Engineer: How does a nanobody grip a helical face where acidic side chains sit beside greasy ones? The target is an HPt domain-containing protein from Chitinophaga.

Target sequence: MNQDPVFEFSEYFDNTFLLELYQNDIDYALDIFEITLSHYPTVLAELQVSVLENNWEEAILFAHRLKSGIRGLGFTQQANKLGHLHKLITIENAKDTPVINKLCHEIQFSLLSAIPIVRNEMNRMRLYLGMH

Starting nanobody: QVQLVESGGGLVQPGGSLRLSCAASGSGVSIIAAGWYRQAPGEQRESVASMNSRGKTKYADSVKGRFTISRDNAKNTVALQMNSLKPEDTAVYYCHAFVEGDKFLGFYWGQGTQVTVSS

Predicted starting complex, target first:
């Protein structure tokens, strides 16, 4: 009798976090990945514009929204950077605008570069679920 | 800010039933997908039931046939109907939901509601 393999998220993702979160409910994980991918590039663009325009009220809203959204993808490092960005704007009253701009650019580059990686992971989940 | 509030827990005899409910607070928010988790003293939190955004459900083997997850879009709630309860079902039950609103998108946890199955 063959054992069904447990799905393992690829190395780009925080696999330990995602396995704990989804507990091998890969159909649920795929649903969340689909919803999140459809939204986070737009939220990221809104964050970028807000930061460039020094619209700190909007920037903290979009940073929080983006952070909450990407946690379901296991983007732990990027979520931590968004938390740091939020602190720089709120607790530190946006004192250091060059640091804020640099961090926002790093987050943008990382999350835009991740789009095809998320699509590929969704395809891996579909294959696992036997949708072929 | 989004809050998930569980209700419907309590003390019940073995073989009894309870219905848990989870409501998302806040104007303009929607529960998109949700699950129920439970944690007994000294144990890890475990998934009990989930429902994805299209209404597909999944259940832990220990509760299949006894528990039913449902969603009421008009009330913006998710419920867990628990029938044929056993002492082993005693735990704090948590709602965990993916919530969408004007300013919020992401996962939120409820504070939990106690379910005790005892004679």
């Amino acid at each position: 009798m063959n054992q069904d393999p447990v799905f393992e998220f690829s190395e780009y993702f925080d696999n330990t976090f995602l396995l704990e979160l989804y507990q091998n409910d890969i159909d649920y994980a795929l649903d969340i990945f689909e919803i999140t991918l459809s939204h986070y590039p737009t939220v990221l663009a809104e964050l970028q514009v807000s930061v460039l325009e020094n619209n700190w009220e909007e920037a903290i809203l979009f940073a929080h929204r983006l952070k909450s959204g990407i946690r379901g993808l296991g983007f732990t490092q990027q979520a931590n950077k968004l938390g740091h960005l939020h602190k720089l704007i709120t607790i530190e009253n946006a004192k250091d605008t060059p640091v804020i701009n640099k961090l926002c650019h790093e987050i943008q580059f990382s999350l835009l570069s991740a789009i095809p990686i998320v699509r590929n992971e969704m395809n891996r989940m579909r294959l696992y679920l036997g949708m072929h | 800010q989004v809050q998930l509030v569980e209700s419907g827990g309590g003390l019940v005899q073995p073989g009894g039933s309870l219905r848990l409910s989870c409501a998302a607070s806040g104007s303009g928010v929607s529960i998109i997908a949700a699950g129920w988790y439970r944690q007994a003293p000294g144990e890890q939190r475990e998934s009990v039931a989930s429902m994805n955004s299209r209404g597909k459900t999944k259940y832990a083997d220990s509760v299949k046939g006894r528990f039913t997850i449902s969603r009421d879009n008009a009330k913006n709630t998710v419920a867990l109907q628990m029938n044929s309860l056993k002492p082993e079902d005693t735990a704090v039950y948590y709602c965990h939901a993916f919530v969408e609103g004007d300013k919020f998108l992401g996962f939120y946890w409820g504070q939990g509601t106690q379910v005790t199955v005892s004679s």

Analyst: It must offer polar partners to the acids while covering the hydrocarbon nearby. Every structure and outcome here is predicted, with no binding measured. Numbering runs sequentially along each chain.

Engineer: Binder F98, in CDR3, rests on target I35. Would F98M strengthen binding?

Analyst: Yes, the predicted gain is large, making this the current lead. Methionine reaches both target I32 and I35, and binder I32 and L105 also settle against I35. A flexible chain probably fits this patch better than a rigid ring.

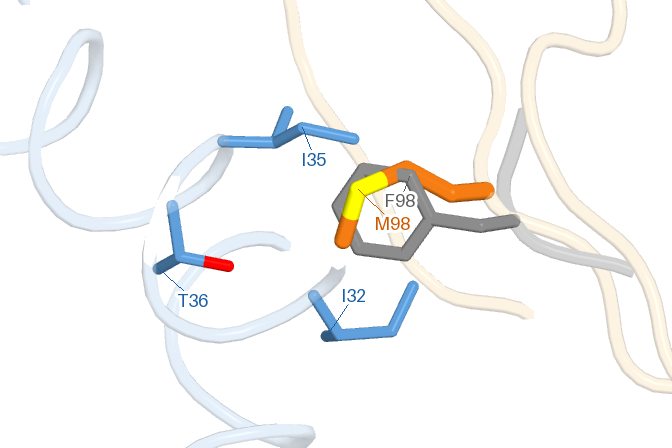
F98M beside target I32, I35 and T36, with the old side chain gray, the new one orange and target residues blue. Here and below, any dashes link polar atoms that lie close in one sampled model; the discussion ignores those that don't recur across predictions.

Engineer: Binder S53 hydrogen-bonds to target D31, G106 grazes S68 and G69, and Y108 lies against S68. Would S53D+G106R+Y108F lose grip?

Analyst: Yes, its predicted grip loosens sharply, and no reliable pose emerges. An aspartate facing target D31 could be repelled, but the three swaps cannot be separated.

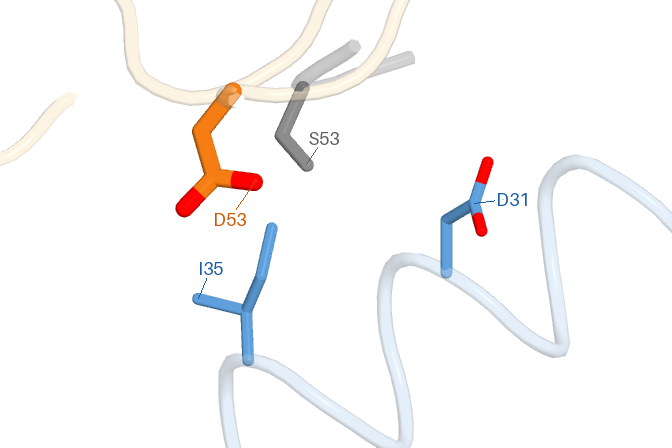
S53D with target D31 and I35.

Engineer: In CDR3, F104 leans on target R65. Keep F104Y or drop it?

Analyst: Either way; predicted binding hardly shifts, so the current lead stays. Tyrosine also leans on R65, and its hydroxyl apparently adds little.

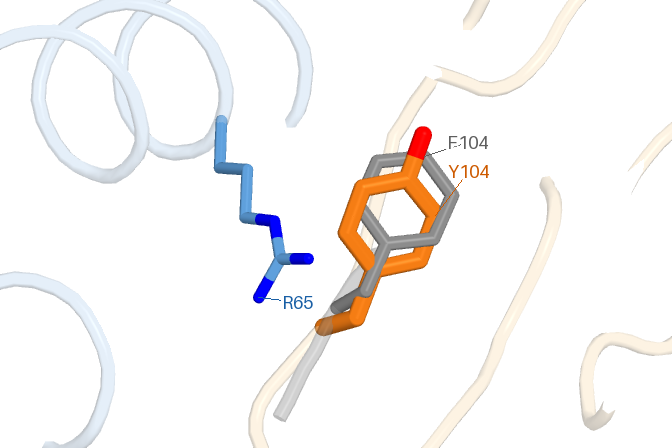
F104Y with target R65.

Engineer: Binder G106 only brushes target S68 and G69. Should I expect G106D to boost binding?

Analyst: No, expect a steep decline. Aspartate meets target R65, but binder F107 and Y108 lose their hold on S68. The loop may need glycine's small size or flexibility to lie close.

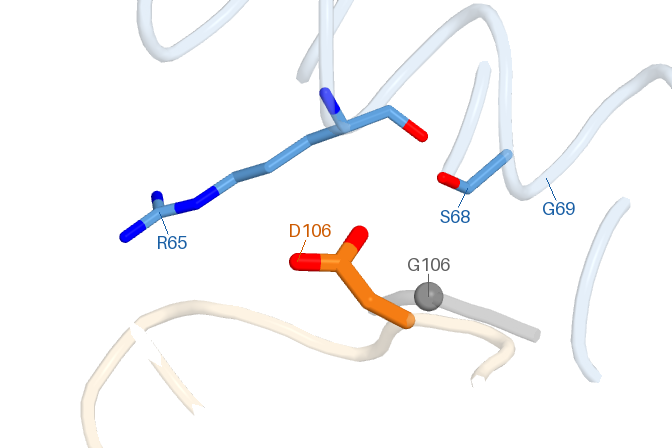
G106D with target R65, S68 and G69.

Engineer: Binder N52 touches target D31, R54 forms salt bridges with D31 and E34, and D102 skims R65. True or false: N52Q+R54H+D102L costs binding.

Analyst: True, the prediction is weaker. Glutamine spreads over target D27, Y28 and D31, and leucine still skims R65, but histidine scarcely reaches D31. Losing the salt bridges is a plausible cause, though untested alone.

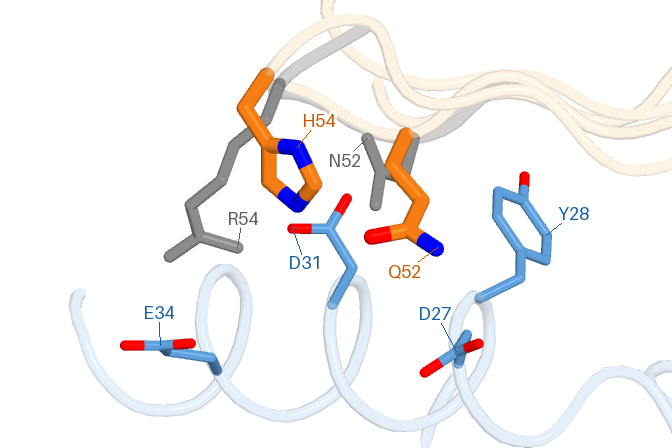
N52Q and R54H with target D27, Y28, D31 and E34.

Engineer: The binder's I32, in CDR1, contacts target I35, K58 contacts D25, and F104 contacts R65. Would I32Y+K58N+F104Y bind more strongly?

Analyst: Yes, it is predicted to, and it becomes the current lead. Y32 hydrogen-bonds to target D31 while touching I35, N58 hydrogen-bonds to D25, and Y104 stays on R65. F104Y alone is neutral, which points toward the other swaps without singling out either.

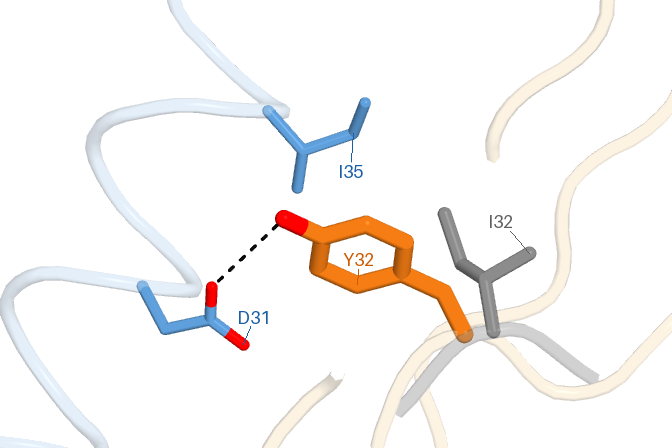
I32Y with target D31 and I35.

Engineer: Binder N52 sits against target D31, and N58 bonds to D25. F107 covers target I32, R71 and G72, with a backbone bond to S68. Would N52F+N58Q+F107Y lose grip?

Analyst: Yes, the modelled grip is far looser, with no trustworthy pose. All three side chains grow, so crowding is possible, but the contacts cannot tell us.

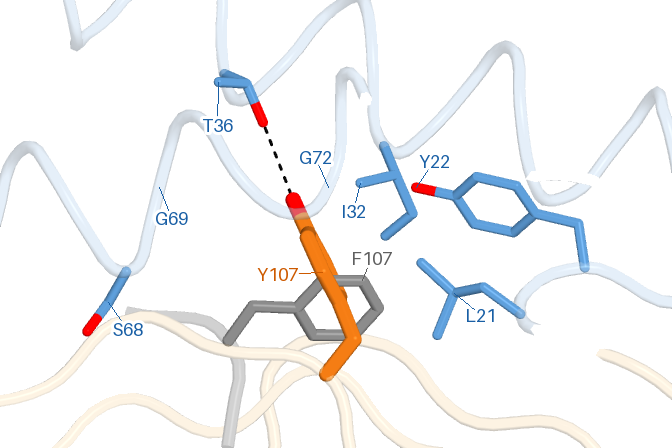
F107Y with target residues including I32, S68 and G72.

Engineer: Binder Y32 hydrogen-bonds to target D31 and touches I35. Keep Y32A or drop it?

Analyst: Keep it; predicted binding improves, and it is now the current lead. Alanine makes no lasting contact, but binder A34 gains a backbone hydrogen bond to target Y28, and Y104 reaches H39. Less bulk may let the binder seat better; the tyrosine's contacts appear dispensable.

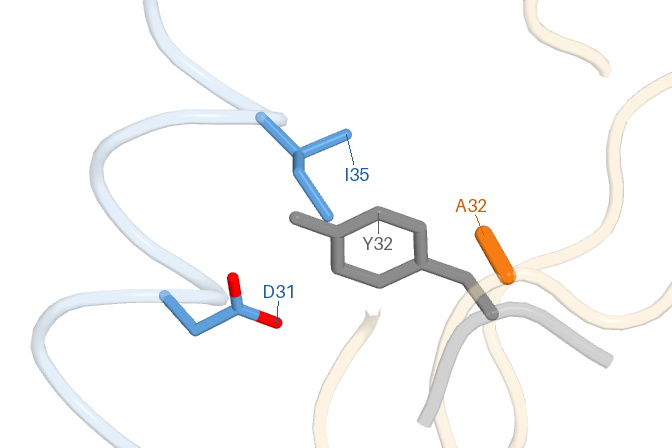
Y32A with target D31 and I35.

Engineer: Binder M98 nestles against target I32 and I35. Should I expect a boost from M98Y?

Analyst: No, expect a large decline. Tyrosine touches both isoleucines, but binder A34 and G35 lose their backbone bonds to target Y28. With phenylalanine also trailing methionine, rings seem to fit poorly here.

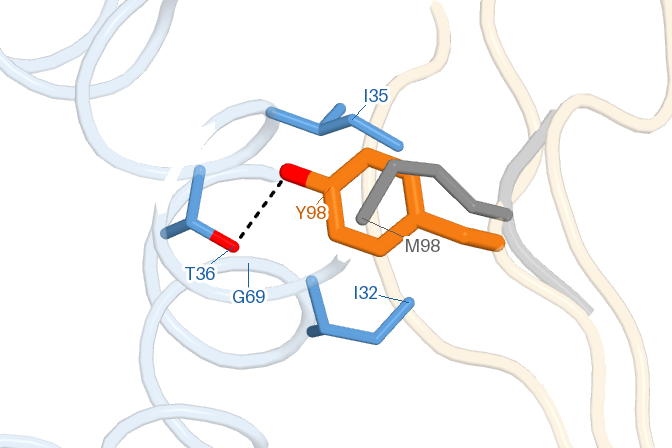
M98Y with target I32, I35, T36 and G69.

Engineer: Binder G35 bonds through its backbone to target Y28, Y104 touches H39, V43 and R65, and F107 covers I32 and G72. True or false: G35I+Y104F+F107I costs binding.

Analyst: True, the predicted loss is heavy. Binder I35 presses on target Y28 without that bond, F104 shifts to H39 and G69, and I107 retains only its backbone bond to S68. Any of these might contribute.

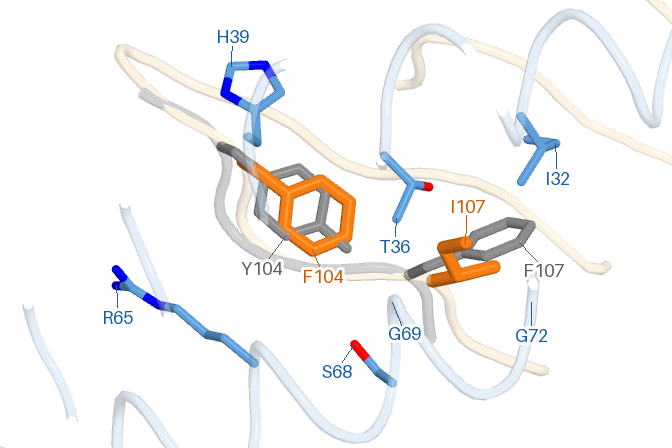
F107I and Y104F with target residues including I32, H39, R65 and G72.

Engineer: Binder F107 lies over target I32 and G72, its backbone bonded to S68. Would F107R alone strengthen binding?

Analyst: No, predicted binding stays about the same, and the current lead stands. Arginine leaves target I32 but keeps G72 and the backbone bond, adding another hydrogen bond to S68. That may compensate for the missing ring.

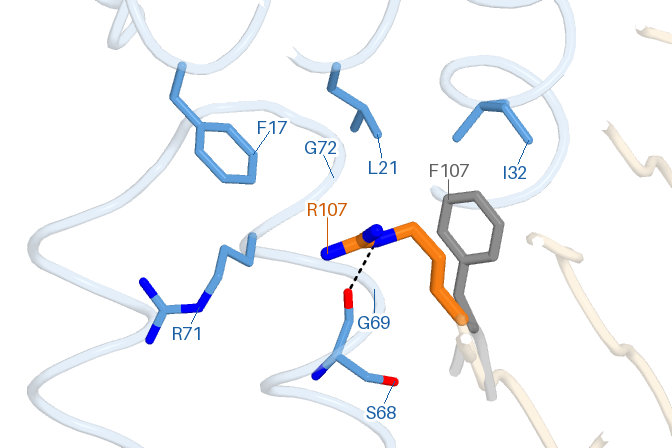
F107R with target residues including I32, S68, R71 and G72.

Engineer: Binder S50 hydrogen-bonds to target D25 and touches Y28, L105 grazes R65, and Y108 rests on H64 and S68. Would S50T+L105P+Y108R lose grip?

Analyst: Yes, badly, in the prediction. Threonine preserves serine's contacts and proline meets target H39, but arginine hardly reaches S68, and binder W109 leaves L21. Lost aromatic packing or a stiffened CDR3 could be responsible.

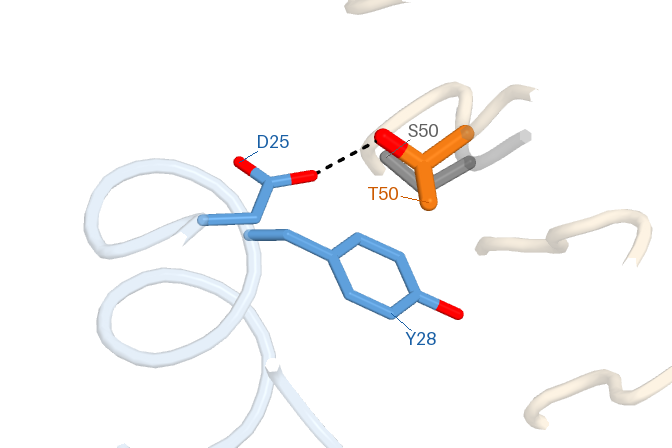
S50T with target D25 and Y28.

Engineer: In CDR2, S53 bonds to target D31 through both backbone and side chain. Keep S53F or drop it?

Analyst: Drop it; predicted binding suffers greatly. The ring lies on target D31 and I35, but only the backbone bond survives. This acid seems to favor a small hydrogen-bond donor.

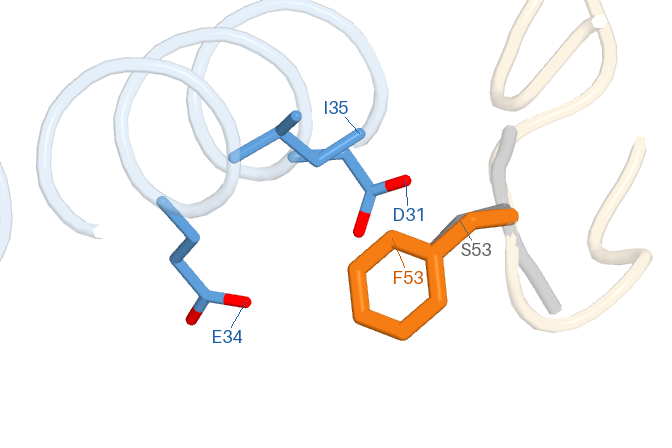
S53F with target D31, E34 and I35.

Engineer: Binder H96, at the base of CDR3, touches target L21. Should I expect H96Y to boost binding?

Analyst: No, expect a sharp drop. Tyrosine contacts target Y28 instead, which loses its bonds to the backbone of binder A34 and G35. The larger ring may disturb that arrangement.

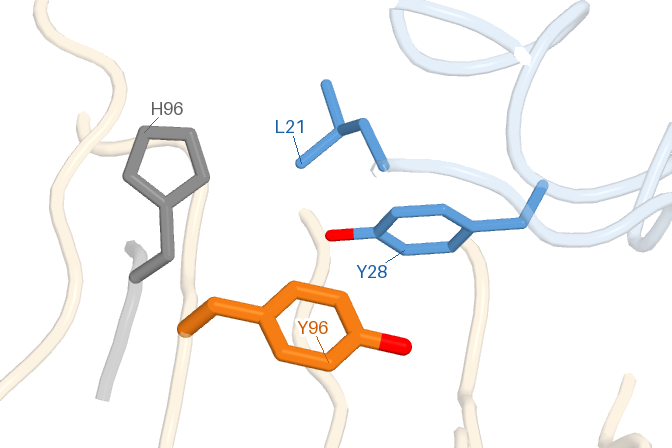
H96Y with target L21 and Y28.

Engineer: Again starting from binder H96 against target L21, true or false: H96L costs binding.

Analyst: True, a large loss is predicted. Leucine only brushes target L21 and Y28, and the same two backbone bonds vanish. So size alone is an unlikely explanation; histidine's shape or polarity probably matters.

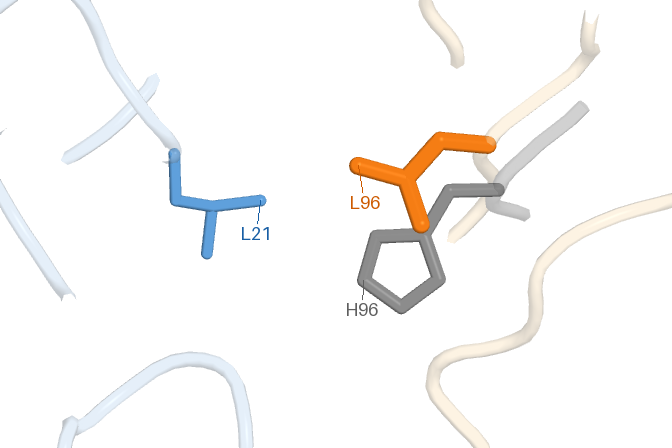
H96L with target L21.

Engineer: Which design comes out best, and what does this target want?

Analyst: The one carrying I32A+K58N+F98M+F104Y relative to the start. It has a confidently modelled interface and is predicted to bind far better.

Final sequence: QVQLVESGGGLVQPGGSLRLSCAASGSGVSIAAAGWYRQAPGEQRESVASMNSRGKTNYADSVKGRFTISRDNAKNTVALQMNSLKPEDTAVYYCHAMVEGDKYLGFYWGQGTQVTVSS

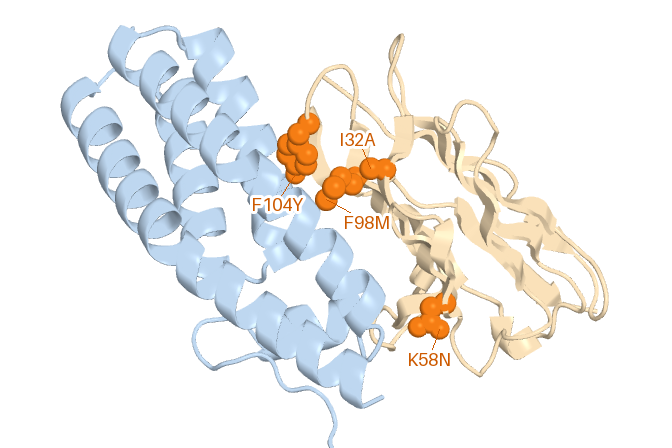
The final complex, target pale blue and binder pale orange, with side chains that differ from the start as orange spheres.

Analyst: The predictions favor polar CDR2 side chains facing the acids: binder S50 and N58 at target D25, N52 and K56 at D27, and S53 and R54 at D31. They favor flexible M98 against target I32 and I35, and H96 against L21, which binder Y37 and W109 also touch. Alanine suits binder position 32, and the backbone of A34 and G35 holds target Y28.

Along CDR3, the favored design keeps G106 and sets Y108 against target H64 and S68. Binder position 104 accepts phenylalanine or tyrosine, and 107 phenylalanine or arginine. The predictions argue against rings at binder 98, phenylalanine at 53, aspartate at 106, and tyrosine or leucine at 96.